# Side chains at an antibody interface with RibF

The starting design is an antibody Fv modelled against a patch of helices and loops on RibF, a putative bifunctional riboflavin kinase/FMN adenylyltransferase from Geobacillus thermodenitrificans. All structures and binding effects here are computed, not measured.

Target: MKVHEANQGLTLPGSVVAIGAFDGVHQGHQAVLRQAVERSRQLGVESVAYTIDPPPRCRFQGSRMLTTLQEKLDRFAVLGLNHAVVAHFDERYAARRVDAFIRELTALNPREVIVGQDFRFGRNREGDVALLRRHFPVRIVQTVCCADGQRISSTRIRELIERGEWEQSTVLLGWPLSS

Starting design: VH: QVQLQQWGAGLLKPSETLSLTCAVYGGSIDLFYWSWIRQPPGKGLEWIGYIYHSGTTDYNPSLKSRVTISVDTSKNQFSLKLNSVTAADTAVYYCAREWGMYAFDYWGQGSLVTVSS VL: DIQMTQSPTSLSASVGDRVTITCRASQGIRSWLAWYQQKPEKAPKSLIYKASSLQSGVPSRFSGSGSGTDFTLTISSLQPEDFATYYCLQWNQNPWTFGQGTRLEIK

Predicted complex (target, then binder):
Amino acid sequence: MKVHEANQGLTLPGSVVAIGAFDGVHQGHQAVLRQAVERSRQLGVESVAYTIDPPPRCRFQGSRMLTTLQEKLDRFAVLGLNHAVVAHFDERYAARRVDAFIRELTALNPREVIVGQDFRFGRNREGDVALLRRHFPVRIVQTVCCADGQRISSTRIRELIERGEWEQSTVLLGWPLSS
Amino acid sequence: QVQLQQWGAGLLKPSETLSLTCAVYGGSIDLFYWSWIRQPPGKGLEWIGYIYHSGTTDYNPSLKSRVTISVDTSKNQFSLKLNSVTAADTAVYYCAREWGMYAFDYWGQGSLVTVSS
Amino acid sequence: DIQMTQSPTSLSASVGDRVTITCRASQGIRSWLAWYQQKPEKAPKSLIYKASSLQSGVPSRFSGSGSGTDFTLTISSLQPEDFATYYCLQWNQNPWTFGQGTRLEIK
């Protein structure tokens, strides 16, 4: 897997791009990322994980990261991604216009973009899935739930870790807890 | 075909407020960024600021204290106000559509605004 | 702010000449540079976007090149309608900034 910074101008002849913070690369994230790998193989193009570091929740809400950046990238490689594009999240990045993000994605020549239902981007969260669909084919991945019907999320996993519920947190995460 | 048409008062006295409106035909205002650019007679182009249909704005720091850009999505229009004008604000004012792939691709016809002594 | 410096500021040429205009950014702007043509009492017209991409309806005698900080507009064989003022624009980073302009006149 090749790793790139978002501002480095990676250009591909075609791709499938999964976008998200992917903090912890939990089982819900793995569903998204495996679809990107599978779809890229079906379409004869490369798979890309476009990821944001640190996750916006950690920047804005002070939430603890489930993984370091390197641990997240290692998990992407295990899942079979061809590329990871890392966008550094700070006030400058959060203030970017929606068309700046569209320009970055356009360079990857996406045949499909894979996002969660509530995906937002750009200054004041003005970009949404509808805007993405005006530029690219978009696949929405549905929320993945555990056996009790509750949503698998990084927030829930952080809460379980804080309560010391290590076994349950590991089940939702699908990886060993990081060091 | 997208077309921008602009209007407003062309002759002002010092301390008055410049007010211009730009109407968008052949397309929706609900997607792109909408900018105002000015050009003093015989001089170059200066970006004033933009608005997005959400109401989000950004302004050139040199004008920020005096400028307001607004949008009326129901009329498919956006507007410029520049407070406390002086002779230095005499220029042709353009509205323009902008998008990250193409920069400013459609322009209004221009409005000459003269600030008299 | 990113400063854009054009060279030359004015230029005289004859019909049929090859003309080159340069634009330098005060910091890297990758390929996010556009070129505009402006005739007297007219709005600017887009010629080139993304440093080298020709805008729809623009003659192939116009071409753009460069990346990073140094950019060039070339007119391969000057026509009578090409006498105008030319501006570069960066839109890599807000605020958007124009070059000071290059006035191209009949010799």
């Amino acid at each position: 897997m090749k790793v790139h910074e978002a501002n480095q101008g990676l250009t591909l002849p075609g791709s499938v791009v999964a976008i998200g913070a992917f903090d912890g690369v939990h089982q819900g994230h793995q569903a998204v990322l495996r679809q990107a790998v599978e779809r890229s193989r079906q379409l004869g193009v490369e798979s890309v994980a476009y990821t944001i570091d640190p996750p916006p929740r950690c920047r804005f809400q002070g939430s603890r990261m489930l993984t370091t950046l390197q641990e997240k990238l290692d998990r992407f490689a295990v899942l079979g991604l061809n590329h990871a594009v890392v966008a550094h999240f700070d006030e400058r990045y959060a203030a970017r216009r929606v068309d700046a993000f569209i320009r970055e994605l356009t360079a990857l020549n996406p045949r499909e973009v894979i996002v969660g239902q509530d995906f937002r981007f750009g200054r004041n969260r003005e970009g949404d899935v509808a805007l993405l669909r005006r530029h690219f084919p978009v696949r929405i991945v549905q929320t993945v739930c555990c056996a009790d019907g509750q949503r698998i999320s990084s927030t829930r996993i952080r809460e379980l870790i804080e309560r010391g519920e290590w076994e349950q947190s590991t089940v939702l995460l699908g990886w060993p807890l990081s060091s | 075909q997208v077309q921008l048409q602009q209007w407003g008062a062309g002759l002002l006295k010092p301390s008055e407020t410049l007010s211009l409106t730009c109407a968008v035909y052949g397309g929706s205002i609900d997607l792109f960024y909408w900018s105002w650019i000015r050009q003093p007679p015989g001089k170059g182009l200066e970006w004033i600021g933009y608005i997005y249909h959400s109401g989000t704005t950004d302004y050139n720091p040199s004008l920020k204290s005096r400028v307001t850009i607004s949008v009326d999505t129901s009329k498919n229009q956006f507007s410029l106000k520049l407070n406390s004008v002086t002779a230095a604000d005499t220029a042709v004012y353009y509205c323009a559509r902008e998008w990250g792939m193409y920069a400013f691709d459609y322009w209004g016809q221009g409005s000459l605004v003269t600030v008299s002594s | 702010d990113i400063q854009m410096t054009q060279s030359p500021t004015s230029l005289s040429a004859s019909v049929g000449d090859r003309v080159t205009i340069t634009c330098r950014a005060s910091q890297g702007i990758r390929s996010w540079l556009a070129w505009y043509q402006q005739k007297p009492e007219k709005a600017p017209k887009s010629l080139i976007y993304k440093a080298s991409s020709l805008q729809s309806g623009v003659p192939s005698r116009f071409s753009g090149s460069g990346s990073g900080t140094d950019f060039t507009l070339t007119i391969s064989s000057l026509q009578p309608e090409d006498f105008a003022t030319y501006y570069c624009l960066q839109w890599n980073q807000n605020p958007w900034t124009f070059g000071q302009g290059t006035r191209l006149e009949i010799k």

Numbering is sequential along each chain, and antibody residues are marked VH or VL. At the centre, VH Y33 and VH W99 lie against target V98 and D99, while VH E98 pairs with target R97. CDR-H2 meets the target loop carrying R123, N124 and E126, and VL W32 rests on target R103. Each mutant is compared with the baseline, the best design so far.

## CDR-H2 and CDR-L3 on the flanks

The first mutant combines VH Y52H and VH T56N. The tyrosine lies against target E126, and the threonine touches target R123 while hydrogen bonding to target N124 and E126.

The predicted effect is strongly negative, and the baseline stands. The complex cannot be modelled reliably, so the new contacts are unknown. Both new side chains are polar, but their shapes may not suit this loop. Neither can be blamed alone.

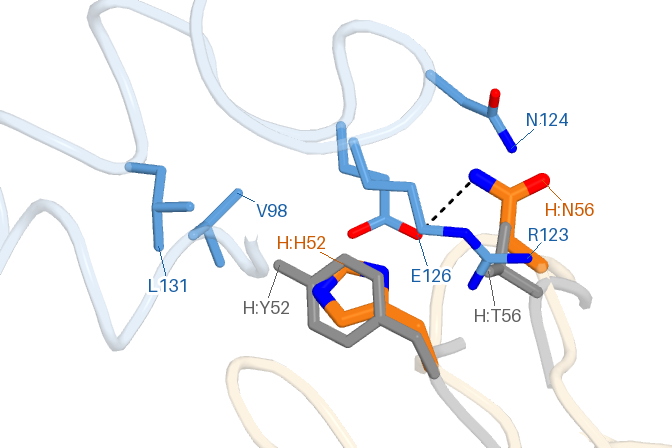
VH Y52H and T56N are shown near target R123, N124 and E126, with old side chains gray, new ones orange and target residues blue. These views use one predicted model apiece and draw its polar contacts as dashes; some don't hold up in repeat predictions, and the text doesn't count them.

VL N92D and VL Q93E turn two amides into acids. The asparagine only grazes target R103, and the glutamine has no lasting contact.

This mutant is expected to be a stronger binder and becomes the baseline. VL E93 forms a salt bridge with target R92, VL D92 has no consistent partner, and VL R30 no longer sits close to target R103. Added negative charge plausibly suits these target arginines, though the credit belongs to the pair.

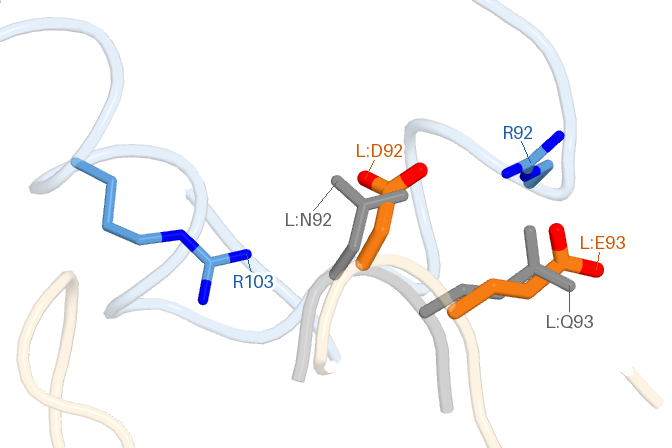
VL N92D and Q93E appear with target R92 and R103.

## CDR-H1 and CDR-H3 against the helices

VH Y33F comes together with VL D92N. The tyrosine contacts target R97, V98 and D99 and hydrogen bonds to the backbone of target V98, whereas the aspartate has no regular contact.

A much weaker binder is expected, and neither replacement is kept. No dependable pose emerges. Phenylalanine keeps the ring but lacks the hydroxyl, so the backbone hydrogen bond is a likely loss, although the VL replacement may contribute.

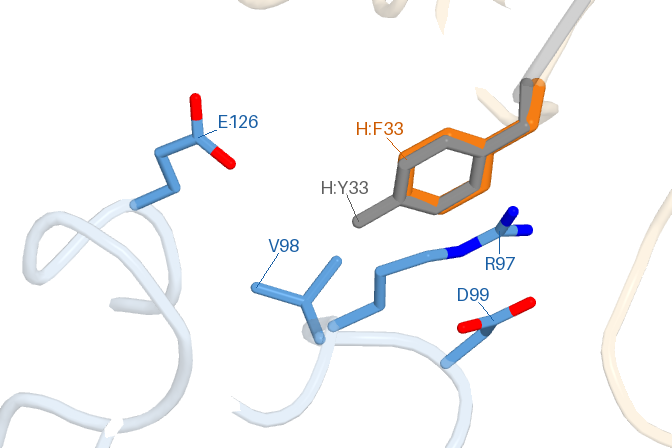
VH Y33F is drawn with target R97, V98, D99 and E126.

Another mutant pairs VH W99E with VL D92N, again replacing that unengaged aspartate. The tryptophan lies across target V98, D99, L131 and H135, and hydrogen bonds to the histidine.

The predicted effect is large and negative, leaving the baseline unchanged. The antibody's placement becomes uncertain. Glutamate probably cannot cover the nonpolar surface as an indole does, and it would bring an acid near target D99. Again, the two replacements are not separated.

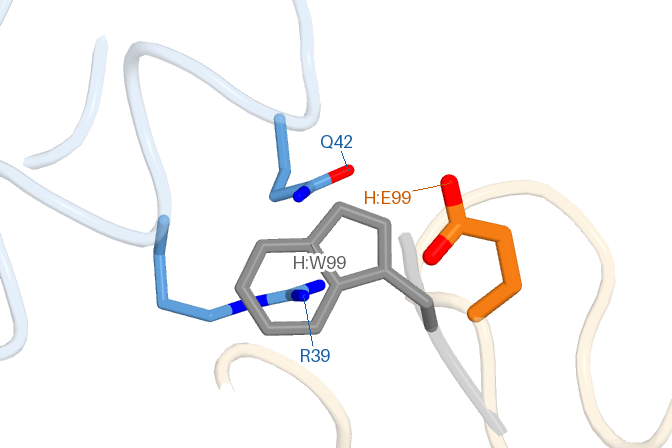
VH W99E is shown with target R39 and Q42, with the old binder superimposed on the new pose.

In CDR-H1, VH L31Y and VH F32Y are made together. The leucine brushes target L131, R134 and H135, and the phenylalanine makes no persistent contact.

Here the predicted effect is positive, and both are carried forward. VH Y31 settles against target L131 and R134, VH Y32 just reaches target R134, and VH Y52 gains contact with target V98. A broad ring at VH 31 may cover this helix better than leucine, but neither tyrosine is tested alone.

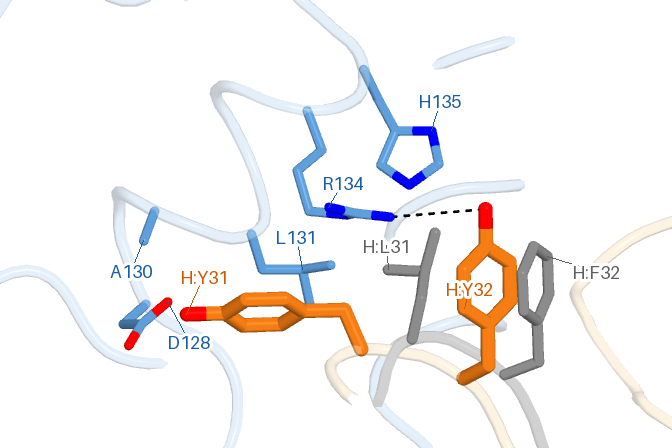
VH L31Y and F32Y are shown beside target L131, R134 and H135.

## VH contacts across the site

VH T56V replaces the threonine that touches target R123 and E126 and hydrogen bonds to target N124 and E126.

The mutant is expected to be a far weaker binder and is set aside. Its pose is too uncertain to interpret. Valine has nearly the shape of threonine, with a methyl in place of the hydroxyl, which points to the hydrogen bonds as important. The earlier mutant with asparagine here is consistent with their geometry mattering too.

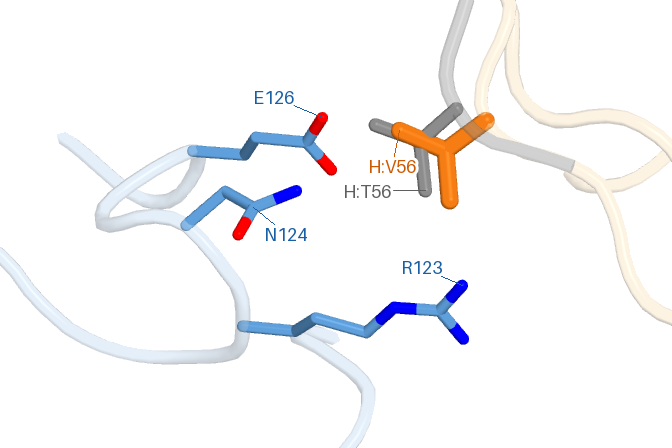
VH T56V appears with target R123, N124 and E126.

VH M101F alters a CDR-H3 methionine that rests on target T106.

The predicted effect is slightly positive, so phenylalanine enters the baseline. It keeps the contact with target T106 and also lies against target R103. A flat, rigid ring may offer a little more useful surface than a flexible chain.

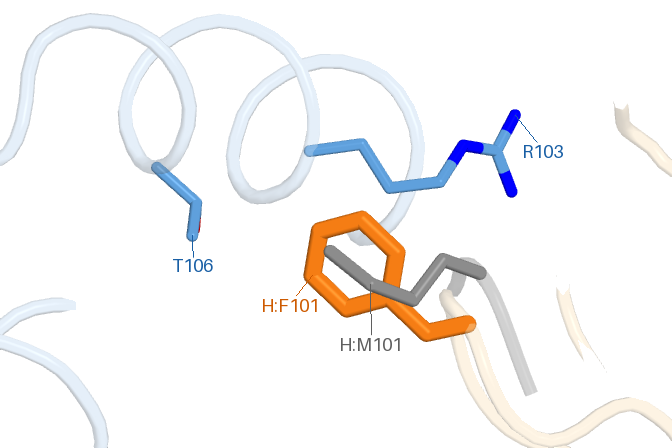
VH M101F is drawn with target R103 and T106.

VH Y33Q, made alone, revisits the tyrosine that sits against target R97, V98 and D99 and bonds to the valine's backbone.

This time a much weaker binder is expected, and tyrosine stays. The model gives no trustworthy arrangement. Glutamine can hydrogen bond but has no ring, the converse of phenylalanine. Together the mutants suggest that this position needs both features, although only glutamine is tested in isolation.

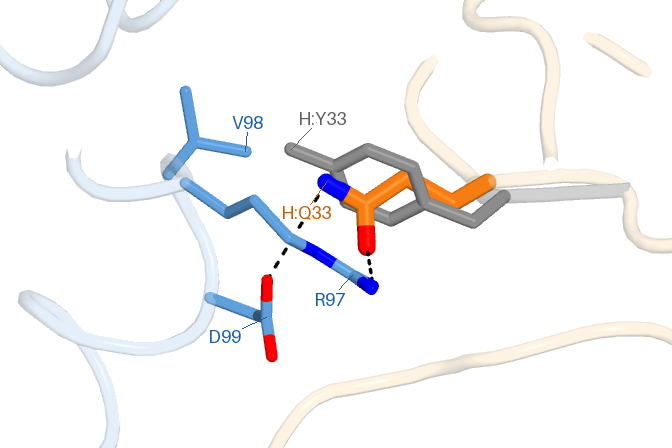
VH Y33Q is shown with target R97, V98 and D99.

VH E98D shortens the acid that forms a salt bridge with target R97.

The result is expected to be a stronger binder and is the new baseline. The salt bridge persists, and VH F101 gains contact with target I102. The shorter side chain may let CDR-H3 sit more snugly against the helix, an example of how a replacement can act through a neighbour.

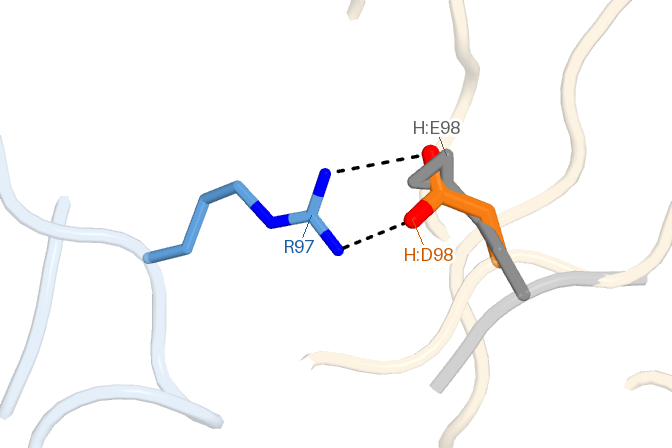
VH E98D appears beside target R97.

## The VH rim

VH D30E lengthens an acid that only skims target R134.

The predicted effect is neutral, and aspartate is retained. The glutamate finds no stable partner, so extra reach seems to offer little at this edge.

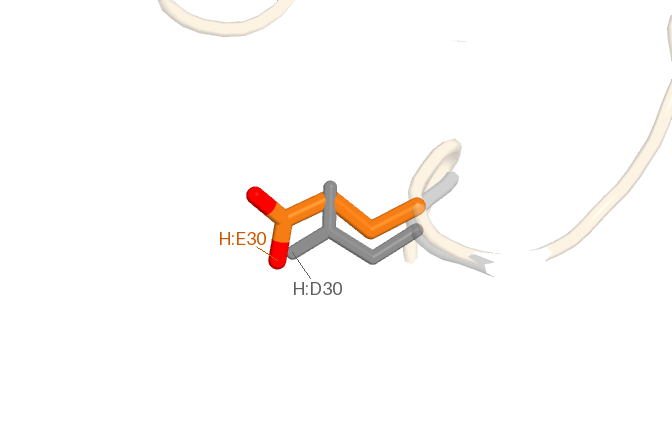
VH D30E is shown with no target residue near enough to draw.

VH S54V replaces a serine that touches target E126 and hydrogen bonds to it.

Predicted binding is about the same, so the baseline keeps serine. Valine still touches target E126 but cannot make the hydrogen bond, and VH T56 loses its bond to target N124. Nonpolar contact may compensate. Compared with VH T56V, this suggests that nearby hydroxyls can differ greatly in value.

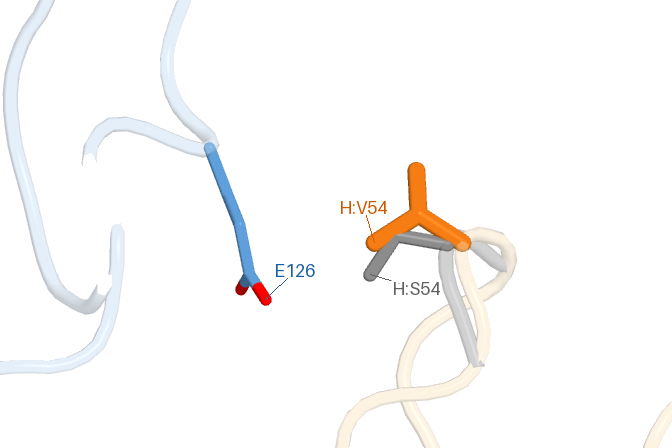
VH S54V is drawn with target E126.

## Around target R103 and R97

VL W91Y changes a CDR-L3 tryptophan that, in the current baseline, makes only glancing contact with target R103.

A stronger binder is expected, and the replacement is kept. VL Y91 makes a backbone hydrogen bond to target R103. The smaller ring may help position the main chain, but tryptophan makes such a bond in the starting design, so the contacts explain the gain only partly.

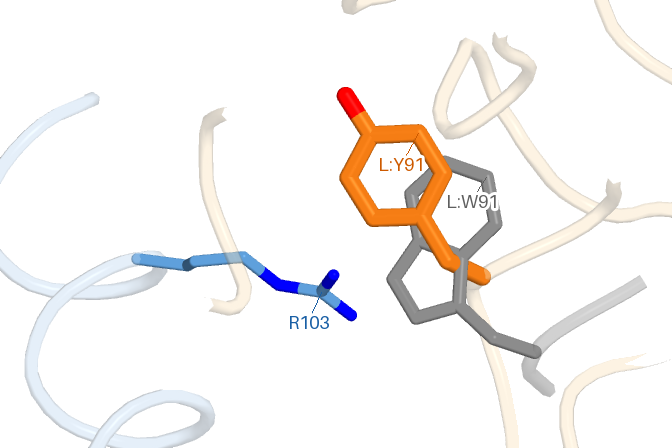
VL W91Y appears with target R103.

VL R30E reverses the charge of an arginine lying near the likewise positive target R103.

The predicted effect is negligible, and arginine remains. The like-charge pairing disappears, but glutamate makes no lasting contact. VH T56 also stops resting on target E126, as does VL W96 on target R97. These losses may offset any relief, or the repulsion may be mild to begin with.

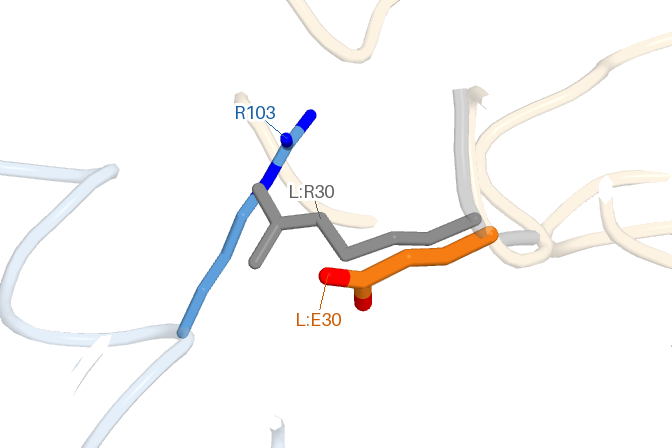
VL R30E is shown with target R103.

VL W96T puts a small polar residue in place of a tryptophan that leans on target R97.

This mutant is expected to bind about as well as the baseline and is not adopted. Threonine has no consistent target contact, VH W99 loses touch with target L131, and VH D98 is no longer near the like-charged target D99. Lost surface and eased repulsion may cancel.

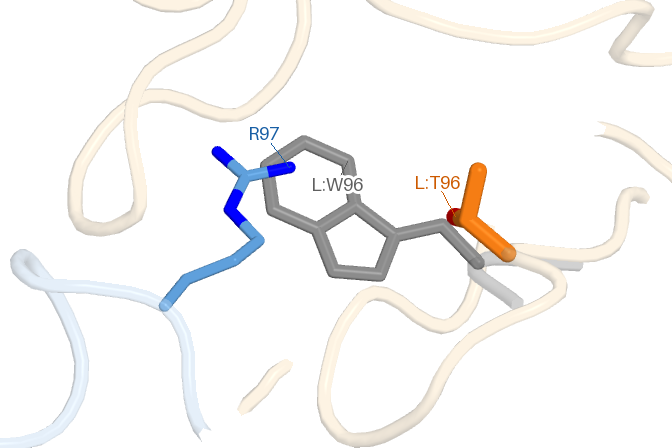
VL W96T is drawn beside target R97.

VH Y50W enlarges another aromatic residue lying against target R97.

The predicted effect is essentially nil, and tyrosine stays. Tryptophan touches both target R97 and R123, and VH D58 gains a salt bridge with target R123. The contacts do not explain why these additions bring no benefit.

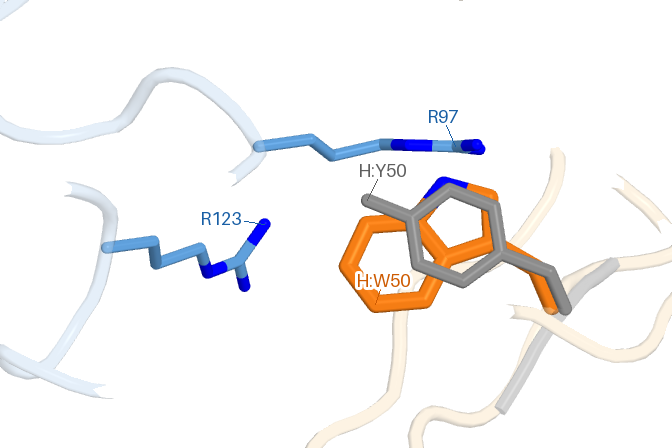
VH Y50W appears with target R97 and R123.

## The whole interface

The best design of the series carries VH L31Y, F32Y, E98D and M101F with VL W91Y, N92D and Q93E. It is expected to be a much stronger binder than the start, and its interface is modelled with confidence.

Final design: VH: QVQLQQWGAGLLKPSETLSLTCAVYGGSIDYYYWSWIRQPPGKGLEWIGYIYHSGTTDYNPSLKSRVTISVDTSKNQFSLKLNSVTAADTAVYYCARDWGFYAFDYWGQGSLVTVSS VL: DIQMTQSPTSLSASVGDRVTITCRASQGIRSWLAWYQQKPEKAPKSLIYKASSLQSGVPSRFSGSGSGTDFTLTISSLQPEDFATYYCLQYDENPWTFGQGTRLEIK

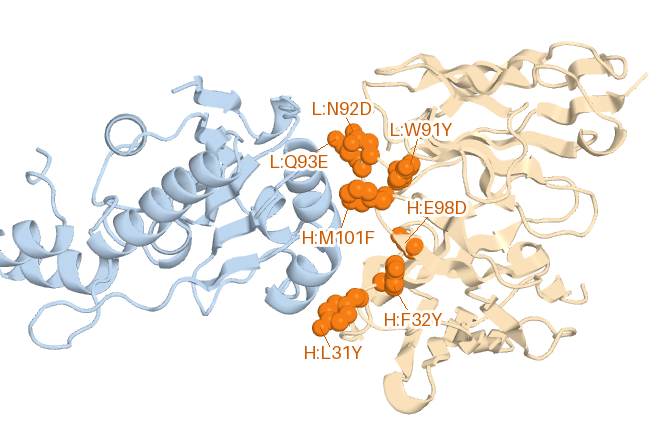
The final complex has the target in pale blue and the binder in pale orange, with side chains that differ from the start as orange spheres.

The predictions favor an aromatic centre with well-placed hydroxyls: tyrosine at VH 33 to bond to the backbone of target V98, tryptophan at VH 99 over target V98 and L131, and threonine at VH 56, with VH Y52 nearby, facing target E126. Around these, they favor tyrosines at VH 31 and 32 as a pair, a short acid at VH 98 for target R97 and, slightly, phenylalanine at VH 101.

In CDR-L3, they favor tyrosine at VL 91 followed by two acids. In the final model it is VL D92 that forms a salt bridge, with target R103, so local negative charge may matter more than any particular pairing.

The replacements to avoid, by these predictions, are those that strip the ring from VH 33 or 99 or the hydroxyl from VH 33 or 56, with the clearest evidence from VH Y33Q and VH T56V. VH 30, 50 and 54 and VL 30 and 96 tolerate the replacements tried, with no expected gain in binding.